Tuning a minibinder against a bacterial SCP orthologue domain

The target is a bacterial SCP orthologue domain-containing protein from Actinomycetota.

Target sequence: MSPAHNNSDSVSKALDALDAGTQPDRTVLRDAVRALLTELSGRAPGRSVEVRIPPFGAIQCVPGPRHTRGTPPNVVETDPVTWLLVATGRLAWAEAVADGRLRASGIRTDLSEFLPLTPE

Starting minibinder: MIVRREYGRFLFIFDMDFSHLLVSVNGRKPEIYAAIVLNDDGTFNVYFDEEAVKRYDIQELVRDFARELLQ

Predicted starting complex, target first:
Amino acid sequence: MSPAHNNSDSVSKALDALDAGTQPDRTVLRDAVRALLTELSGRAPGRSVEVRIPPFGAIQCVPGPRHTRGTPPNVVETDPVTWLLVATGRLAWAEAVADGRLRASGIRTDLSEFLPLTPE
Amino acid sequence: MIVRREYGRFLFIFDMDFSHLLVSVNGRKPEIYAAIVLNDDGTFNVYFDEEAVKRYDIQELVRDFARELLQ
């Protein structure tokens, strides 16, 4: 059975490249980011927090009231590599925030209770 | 949900659930061009892929597409 289209395979490939000190192929990185965003959305379904990983995408997650006009947005934003490391447990959420590598603004944007995300 | 729109040789394939835009040029394999985040207040943010913009200078077309998504 070939897992060539399996998103968890892309996460493993992306992590292997980072562990080797190299940059993952952009298609592999995109697929890994997307797979981990899908896992988060499944684990914490909802529309109260937006997670943005430019340029590869954004999703909404976490139960609660939707963001509405006139309230501060509840947004998590970070780069693809930081997202990969935080979502897989290689970088602690609090450390990523403290280092300025991950921005979490608004209420209930600390997603550490849902991490790490492991497809298997 | 996937939104598809043609602009000459460019096919825009936008995934509403993941907020990303893939662009196919002349029927070739679609590749990431941008993330387009539609805000509740009727505005949008566009985050362009740095390498894609070097290949095709269509950022204003992408912004036009984003405006159409809001209509």
């Amino acid at each position: 059975m070939s897992p060539a289209h399996n998103n968890s395979d892309s996460v493993s490939k992306a992590l292997d490249a980072l562990d080797a000190g190299t940059q993952p192929d952009r298609t592999v990185l995109r697929d890994a980011v997307r797979a981990l965003l899908t896992e988060l959305s499944g684990r914490a379904p909802g529309r109260s927090v937006e997670v943005r990983i430019p340029p590869f995408g954004a999703i909404q997650c976490v139960p609660g009231p939707r963001h509405t006009r006139g309230t501060p947005p509840n947004v998590v934003e970070t780069d693809p590599v930081t997202w990969l490391l935080v979502a897989t447990g290689r970088l602690a959420w609090a450390e990523a925030v403290a280092d300025g590598r991950l921005r979490a603004s608004g209420i209930r944007t600390d997603l550490s209770e849902f991490l790490p995300l492991t497809p298997e | 949900m996937i939104v598809r729109r043609e602009y000459g040789r460019f096919l825009f394939i936008f995934d509403m659930d993941f907020s990303h835009l893939l662009v196919s040029v002349n029927g070739r394999k679609p590749e990431i061009y941008a993330a387009i985040v539609l805000n509740d207040d009727g505005t949008f943010n566009v985050y362009f892929d740095e390498e894609a913009v070097k290949r095709y200078d269509i950022q204003e077309l992408v912004r036009d597409f984003a405006r159409e998504l809001l209509q």

Every structure and outcome here is a computed prediction, and none has been tested at the bench.

1. What does A35M do in the binder's fourth strand? Result: Predicted binding is improved. The starting design has no reliable docked position, whereas the mutant settles with Met35 against the target's Arg52, Pro54, Pro55, Gly57 and Ala58. A long, flexible, nonpolar side chain can probably cover this patch in a way that alanine's methyl group cannot. This mutant becomes the working design, which is replaced whenever a mutant outperforms it.

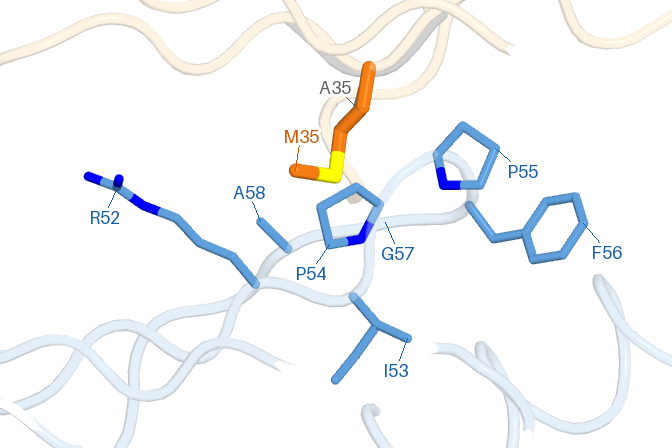
A35M near target Arg52, Pro54, Pro55, Gly57 and Ala58, with the old side chain in gray, the new one in orange and target residues in blue. These views use one predicted model apiece and draw its polar contacts as dashes; a bond that most other predictions lack is treated as absent in the text.

2. How does L22V+M35E, in the third and fourth strands, compare? Result: The pair is computed to be strongly unfavorable. The mutant cannot be placed on the target with any certainty. Binder Leu22 only grazes target Arg30 in the working design, while Met35 covers the patch around the target's prolines. Putting a charge on that largely nonpolar surface is the likelier problem, though the substitutions are not tested apart.

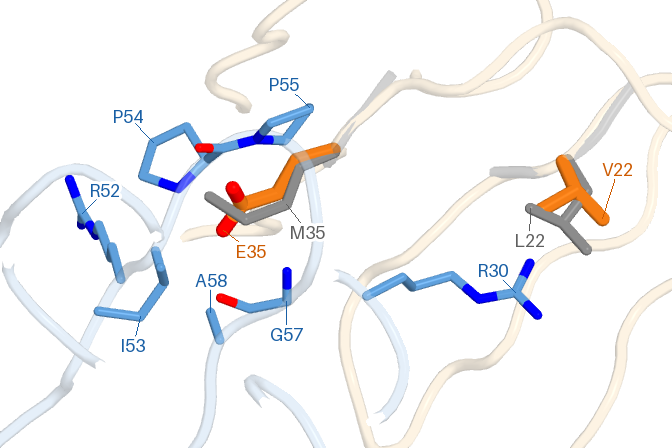
L22V+M35E overlaid on the earlier design's pose, near target Arg30, Arg52, Pro54 and Pro55.

3. What about D15N+S19R, in the second and third strands? Result: Predicted binding is reduced. Where binder Ser19 just brushes target Ala58, Arg19 rests against it and forms a salt bridge with target Glu50. However, neutral Asn15 gives up Asp15's salt bridge to target Arg34, and binder Val37 loses its contact with target Arg52. The new charge pair apparently does not make up for these losses.

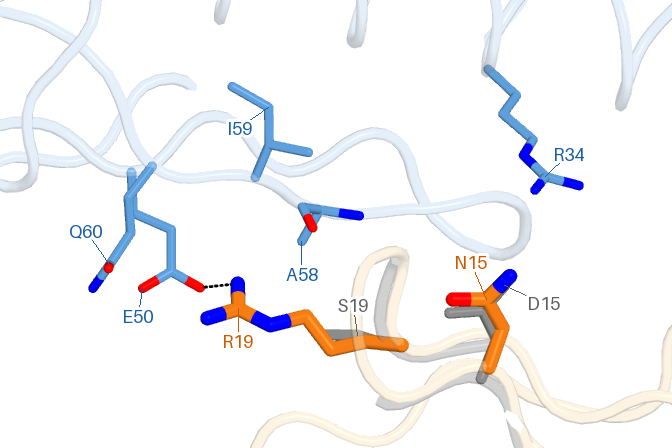
D15N+S19R with target Arg34, Glu50 and Ala58.

4. What happens with V37A+Y47L, in the fourth and fifth strands? Result: This is a large predicted loss. No dependable binding mode remains. In the working design, binder Val37 leans on target Arg52, while Tyr47 hydrogen-bonds to the target's Arg52 and Glu77 and lies against its Pro54. Alanine has less reach and leucine has no hydroxyl, so either substitution could undermine the hold around Arg52.

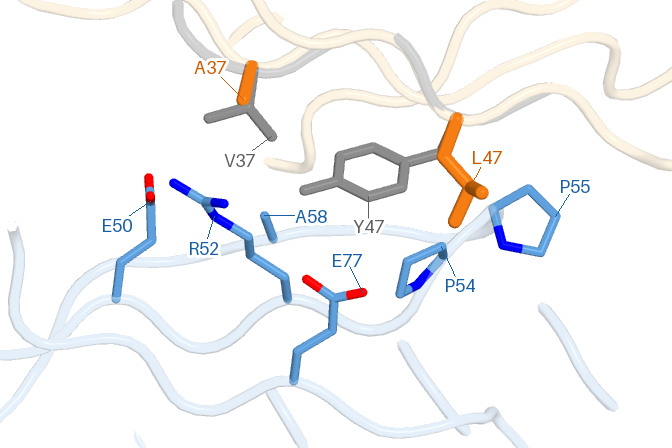
V37A+Y47L overlaid on the earlier design's pose, near target Arg52, Pro54 and Glu77.

5. How does N39Y fare in the fourth strand? Result: It is predicted to be beneficial. Binder Asn39 hardly reaches target Arg52, but Tyr39 hydrogen-bonds to both Glu50 and Arg52 and nestles against the target's Gly70 and Pro72. Tyrosine seems suited to this spot, offering a ring for the loop and a hydroxyl for the charged strand residues. Elsewhere, binder Phe18 gains contact with target Thr38, Leu22 with target Arg30, and Asp41 hydrogen-bonds to the Gly70 backbone. Binder Val37 slips off Arg52 and Tyr47 loses its bond to Glu77. N39Y joins the working design.

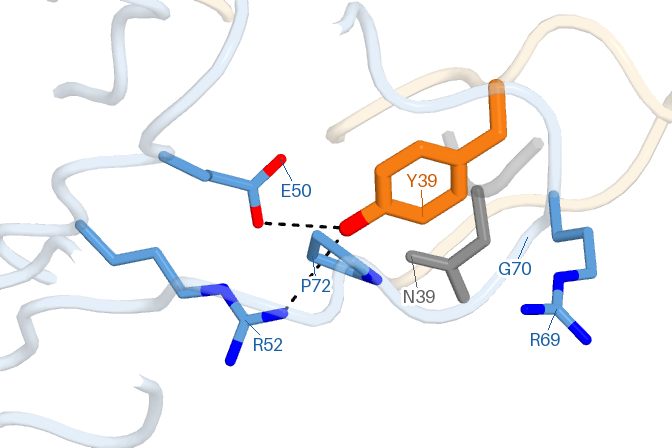
N39Y with target Glu50, Arg52, Gly70 and Pro72.

6. What is the effect of H20F in the third strand? Result: It is predicted to impair binding severely. Binder His20 sits against target Phe56 and hydrogen-bonds to its backbone. Phe20 touches the target's Arg30, Pro55 and Phe56, but its ring has no nitrogen to make that bond. Binder Ile32 also loses Pro55 and Phe56, and Leu22 loses Arg30, suggesting that the larger, nonpolar ring unsettles its neighbors.

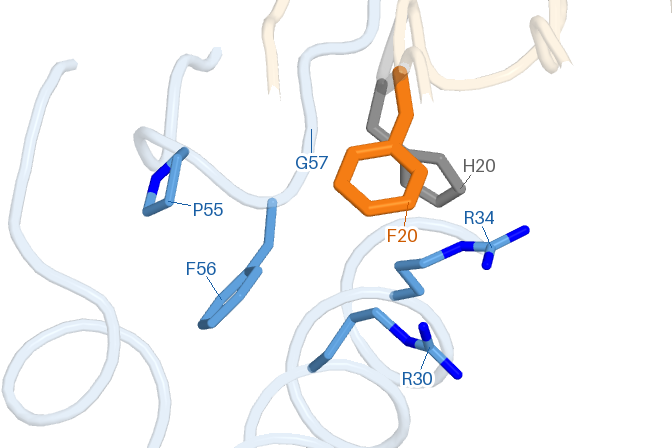
H20F with target Arg30, Pro55 and Phe56.

7. And Y39F+N45E, in the fourth and fifth strands? Result: Predicted binding is greatly reduced. Binder Glu45 turns Asn45's faint contact with target Arg52 into a salt bridge. Phe39, however, lacks the hydroxyl that bonds to Glu50 and Arg52, and lies against target Arg69 instead of Gly70 and Pro72. Binder Phe18 also parts from target Leu37 and Thr38, and Leu22 from Arg30. The missing hydroxyl is a plausible cause, but Glu45 may contribute.

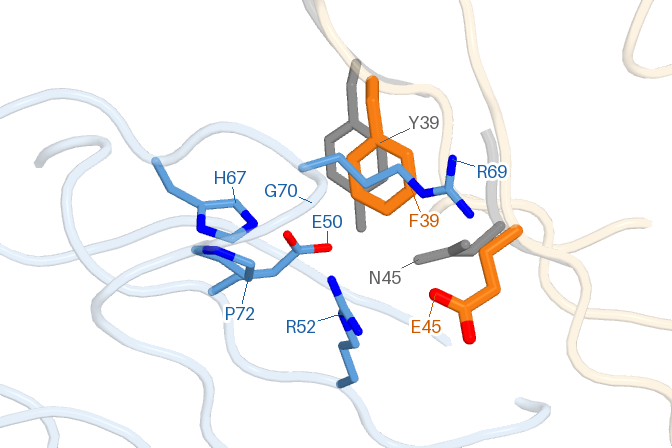
Y39F+N45E with target Glu50, Arg52, Arg69, Gly70 and Pro72.

8. What does F18M do in the loop after the second strand? Result: It is predicted to be neutral. Like Phe18, binder Met18 contacts the target's Arg34, Leu37 and Ile59 and makes a backbone-to-backbone hydrogen bond with its Ala58. Contact with target Thr38 disappears, as does that between binder Leu22 and target Arg30. This site seems to need hydrophobic bulk more than an aromatic ring. The working design keeps Phe18.

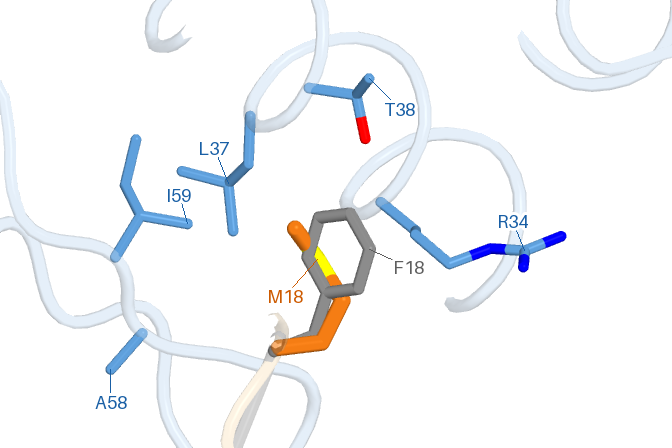
F18M with target Arg34, Leu37, Thr38, Ala58 and Ile59.

9. How does the binder respond to M35F+D49N, in the fourth strand and the loop after the fifth? Result: The combination is predicted to be highly deleterious. The mutant finds no convincing position on the target. A rigid ring may not fit the patch around target Pro54 and Pro55 as Met35 does. Meanwhile, Asn49 lacks the charge behind binder Asp49's salt bridge to target Arg26. Either could be responsible.

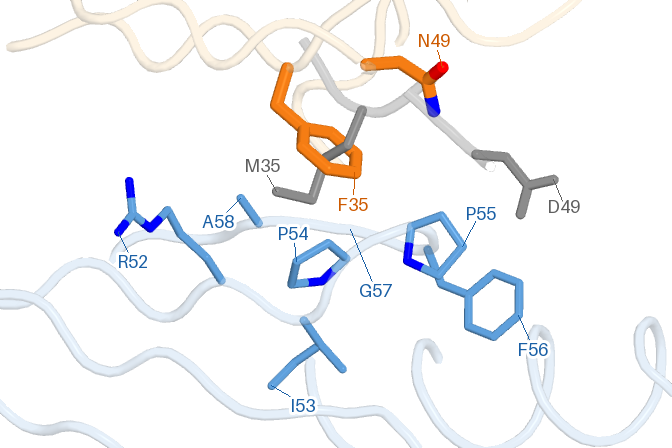
M35F+D49N in a view showing target Arg52, Pro54, Pro55, Gly57 and Ala58.

10. What follows from Y39G in the fourth strand? Result: The substitution is computed to be unfavorable. With no side chain, binder Gly39 merely skims target Gly70, giving up the bonds to Glu50 and Arg52 and the contact with Pro72. Binder Tyr47 regains its bond to target Glu77, but Phe18 loses target Leu37 and Thr38, and Leu22 loses Arg30. This supports the idea that Tyr39 helps seat the whole binder.

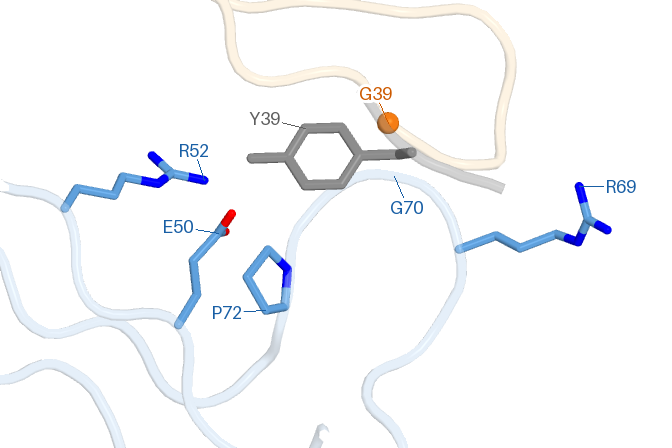
Y39G with target Glu50, Arg52, Gly70 and Pro72.

11. What does D15N do by itself in the second strand? Result: A steep predicted loss follows. In the current working design, binder Asp15 makes only glancing contact with target Arg34, and Asn15 does the same. Binder Phe18 again separates from target Leu37 and Thr38, and Leu22 from Arg30. The local contacts do not explain the size of the effect, though a negative charge may help near this arginine-rich helix even without a close salt bridge.

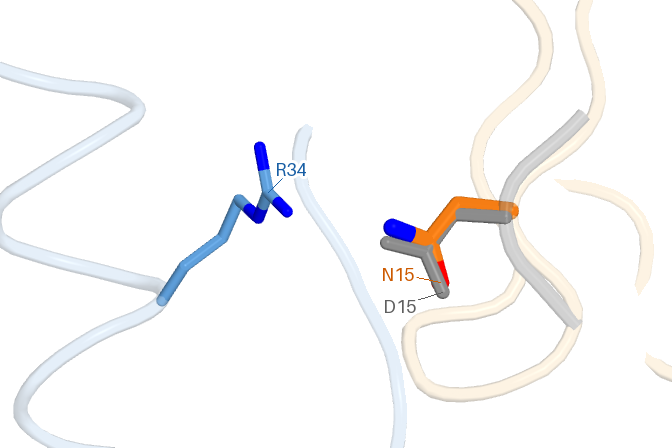
D15N with target Arg34.

12. How about D49V in the loop after the fifth strand? Result: It is computed to be very unfavorable. The binder no longer docks reliably. Its Asp49 forms a salt bridge with target Arg26 and rests against Pro55; valine might manage the nonpolar contact, but cannot pair with arginine. Together with the earlier mutant containing D49N, this suggests that the charge matters.

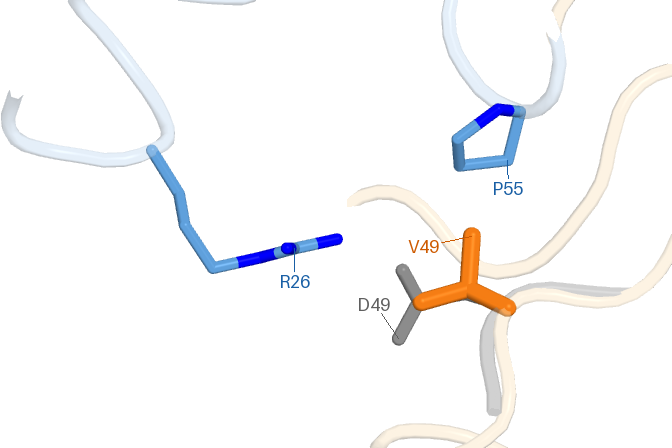
D49V overlaid on the earlier design's pose, near target Arg26 and Pro55.

13. What is the outcome of D17V in the loop after the second strand? Result: Predicted binding is sharply reduced. Binder Asp17 and Val17 both make only marginal contact with target Ala58 and Ile59, so direct interactions offer little explanation. Neighboring Phe18 loses target Leu37 and Thr38, and Leu22 loses Arg30. Aspartate often suits tight turns better than branched valine, so the loop's shape may be at stake.

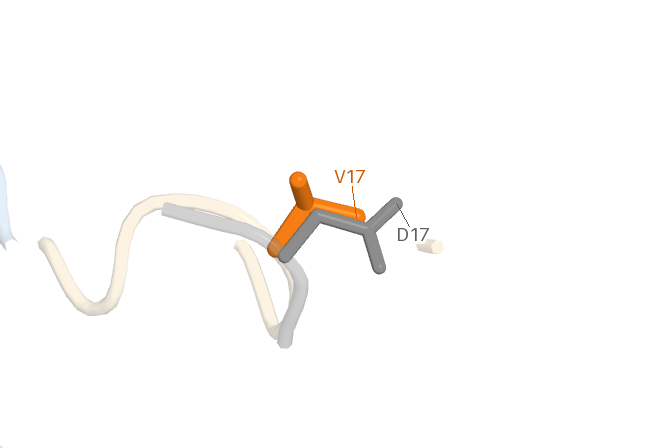
D17V, with no target residue near enough to be drawn.

14. Where does F18Y+V37I, in that loop and the fourth strand, leave the design? Result: The pair is predicted to improve binding. Binder Tyr18 keeps the contacts with target Arg34 and Ile59 and the backbone bond to Ala58, and hydrogen-bonds to Thr38 while losing target Leu37. Binder Val37 only skirts the target's Glu50 and Ala58, but the longer Ile37 fits against both and against Arg52, which Met35 no longer contacts. The new hydrogen bond, the fuller packing or both could account for the gain. Both substitutions are carried forward.

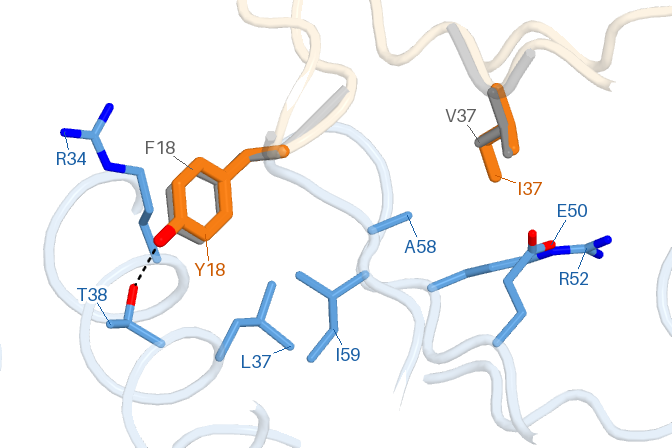
F18Y+V37I with target Arg34, Thr38, Glu50, Arg52, Ala58 and Ile59.

15. What comes of K29E+I32L, in the fourth strand and the loop before it? Result: This mutant is predicted to be deleterious. Binder Lys29 brushes target Thr27, while Glu29 makes no lasting contact. Leu32 touches target Pro55 and Phe56 just as Ile32 does, but binder His20 loses its packing against Phe56, and Leu22 against Arg30. Leucine's different branching may disturb these neighbors, although the charge reversal cannot be ruled out.

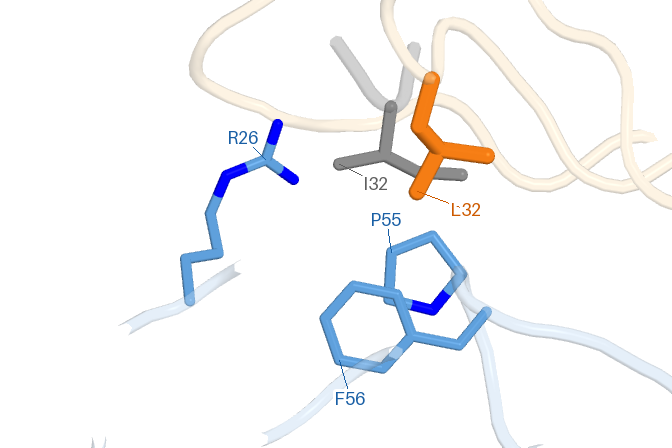
I32L with target Arg26, Pro55 and Phe56.

16. What does I32T do at the same fourth-strand position? Result: It brings a predicted gain. Binder Thr32 retains the contacts with target Pro55 and Phe56. Nearby, binder His20 trades its bond to the Phe56 backbone for one to target Arg34 and settles against Arg30, which Leu22 leaves. Threonine is smaller than isoleucine but keeps its strand-favoring branch next to the backbone, and may give His20 room to shift. I32T enters the working design.

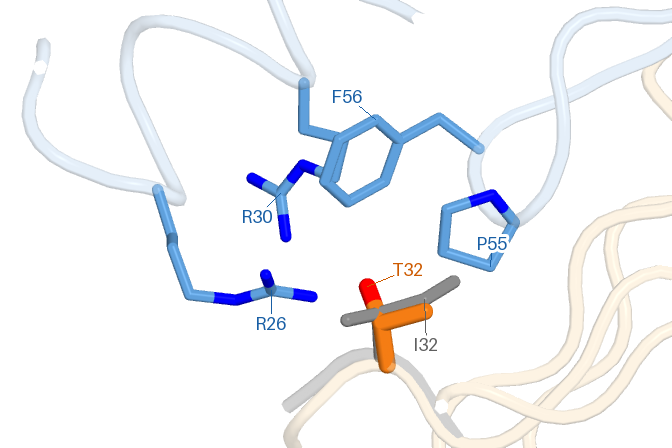
I32T with target Arg26, Arg30, Pro55 and Phe56.

17. How does A34V, further along the fourth strand, turn out? Result: It is predicted to impair binding badly. Binder Val34, like Ala34, scarcely meets target Pro55. Yet Thr32 loses the target's Pro55 and Phe56, and His20 loses its bond to target Arg34. The extra bulk adds no useful contact and may push this part of the binder out of place.

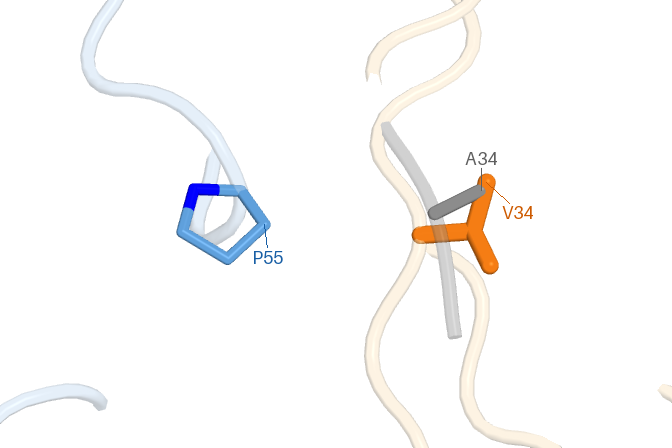
A34V with target Pro55.

18. What about Y18M+L22M, in the third strand and the loop before it? Result: Predicted binding is improved. Binder Met18 gives up Tyr18's hydrogen bond to target Thr38 but reaches target Leu37, keeping Arg34, Ile59 and the backbone bond to Ala58. Met22, like Leu22, only grazes target Arg30. Binder Asp40 gains contact with target Thr68 and loses a bond to the Gly70 backbone. These modest shifts do not clearly explain the gain, and since F18M was neutral in an earlier background, Met18 cannot simply be credited. Both substitutions are kept.

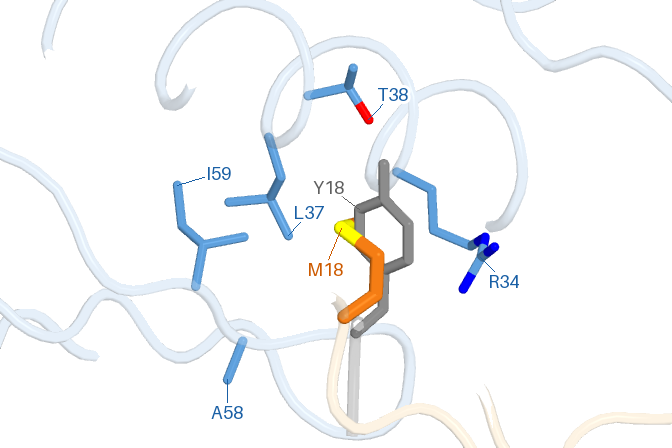
Y18M with target Arg34, Leu37, Thr38, Ala58 and Ile59.

That mutant is the best design overall. It differs from the start by F18M+L22M+I32T+A35M+V37I+N39Y, and has a confidently modeled interface and far better predicted binding.

Final sequence: MIVRREYGRFLFIFDMDMSHLMVSVNGRKPETYAMIILYDDGTFNVYFDEEAVKRYDIQELVRDFARELLQ

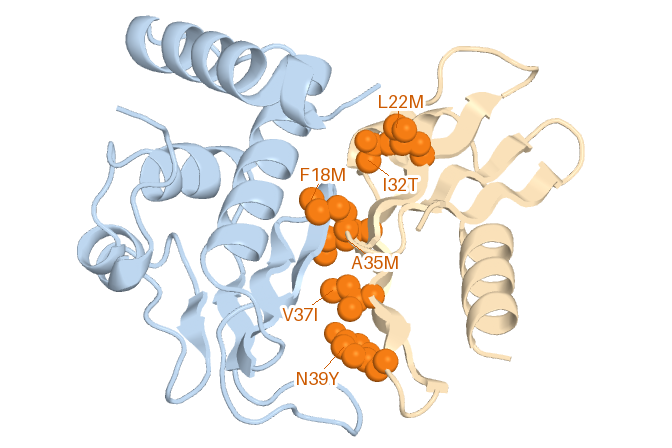
The final complex, with the target in pale blue, the binder in pale orange and side chains that differ from the start as orange spheres.

So what does this target want from a binder? The predictions favor nonpolar cover for its stretch from Arg52 to Ala58: flexible methionine at binder position 35, isoleucine at 37 and compact threonine at 32. They also favor tyrosines at 39 and 47, whose hydroxyls bond to the target's Glu50, Arg52 and Glu77 while their rings meet its Pro72 and Pro54. Binder Asp40 and Asp41 add hydrogen bonds to the backbone of target Arg69 and Gly70, though neither was varied.

On the target's helical side, the predictions favor aspartates at binder positions 15 and 49, paired with Arg34 and Arg26, and histidine at 20, where it can both pack and hydrogen-bond. Position 18 suits a large, mostly hydrophobic side chain facing target Arg34 and Ile59, with methionine, phenylalanine and tyrosine all accommodated.

The predictions argue against neutralizing Asp15 or Asp49, stripping Tyr39 of its side chain, and putting phenylalanine at 20 or valine at 17 or 34. Glutamate or phenylalanine at 35, alanine at 37, phenylalanine at 39 and leucine at 32 or 47 also look risky, although each was tested only alongside another substitution. Extra salt bridges to target Glu50 or Arg52 bring no predicted benefit in the mutants that also give up existing contacts.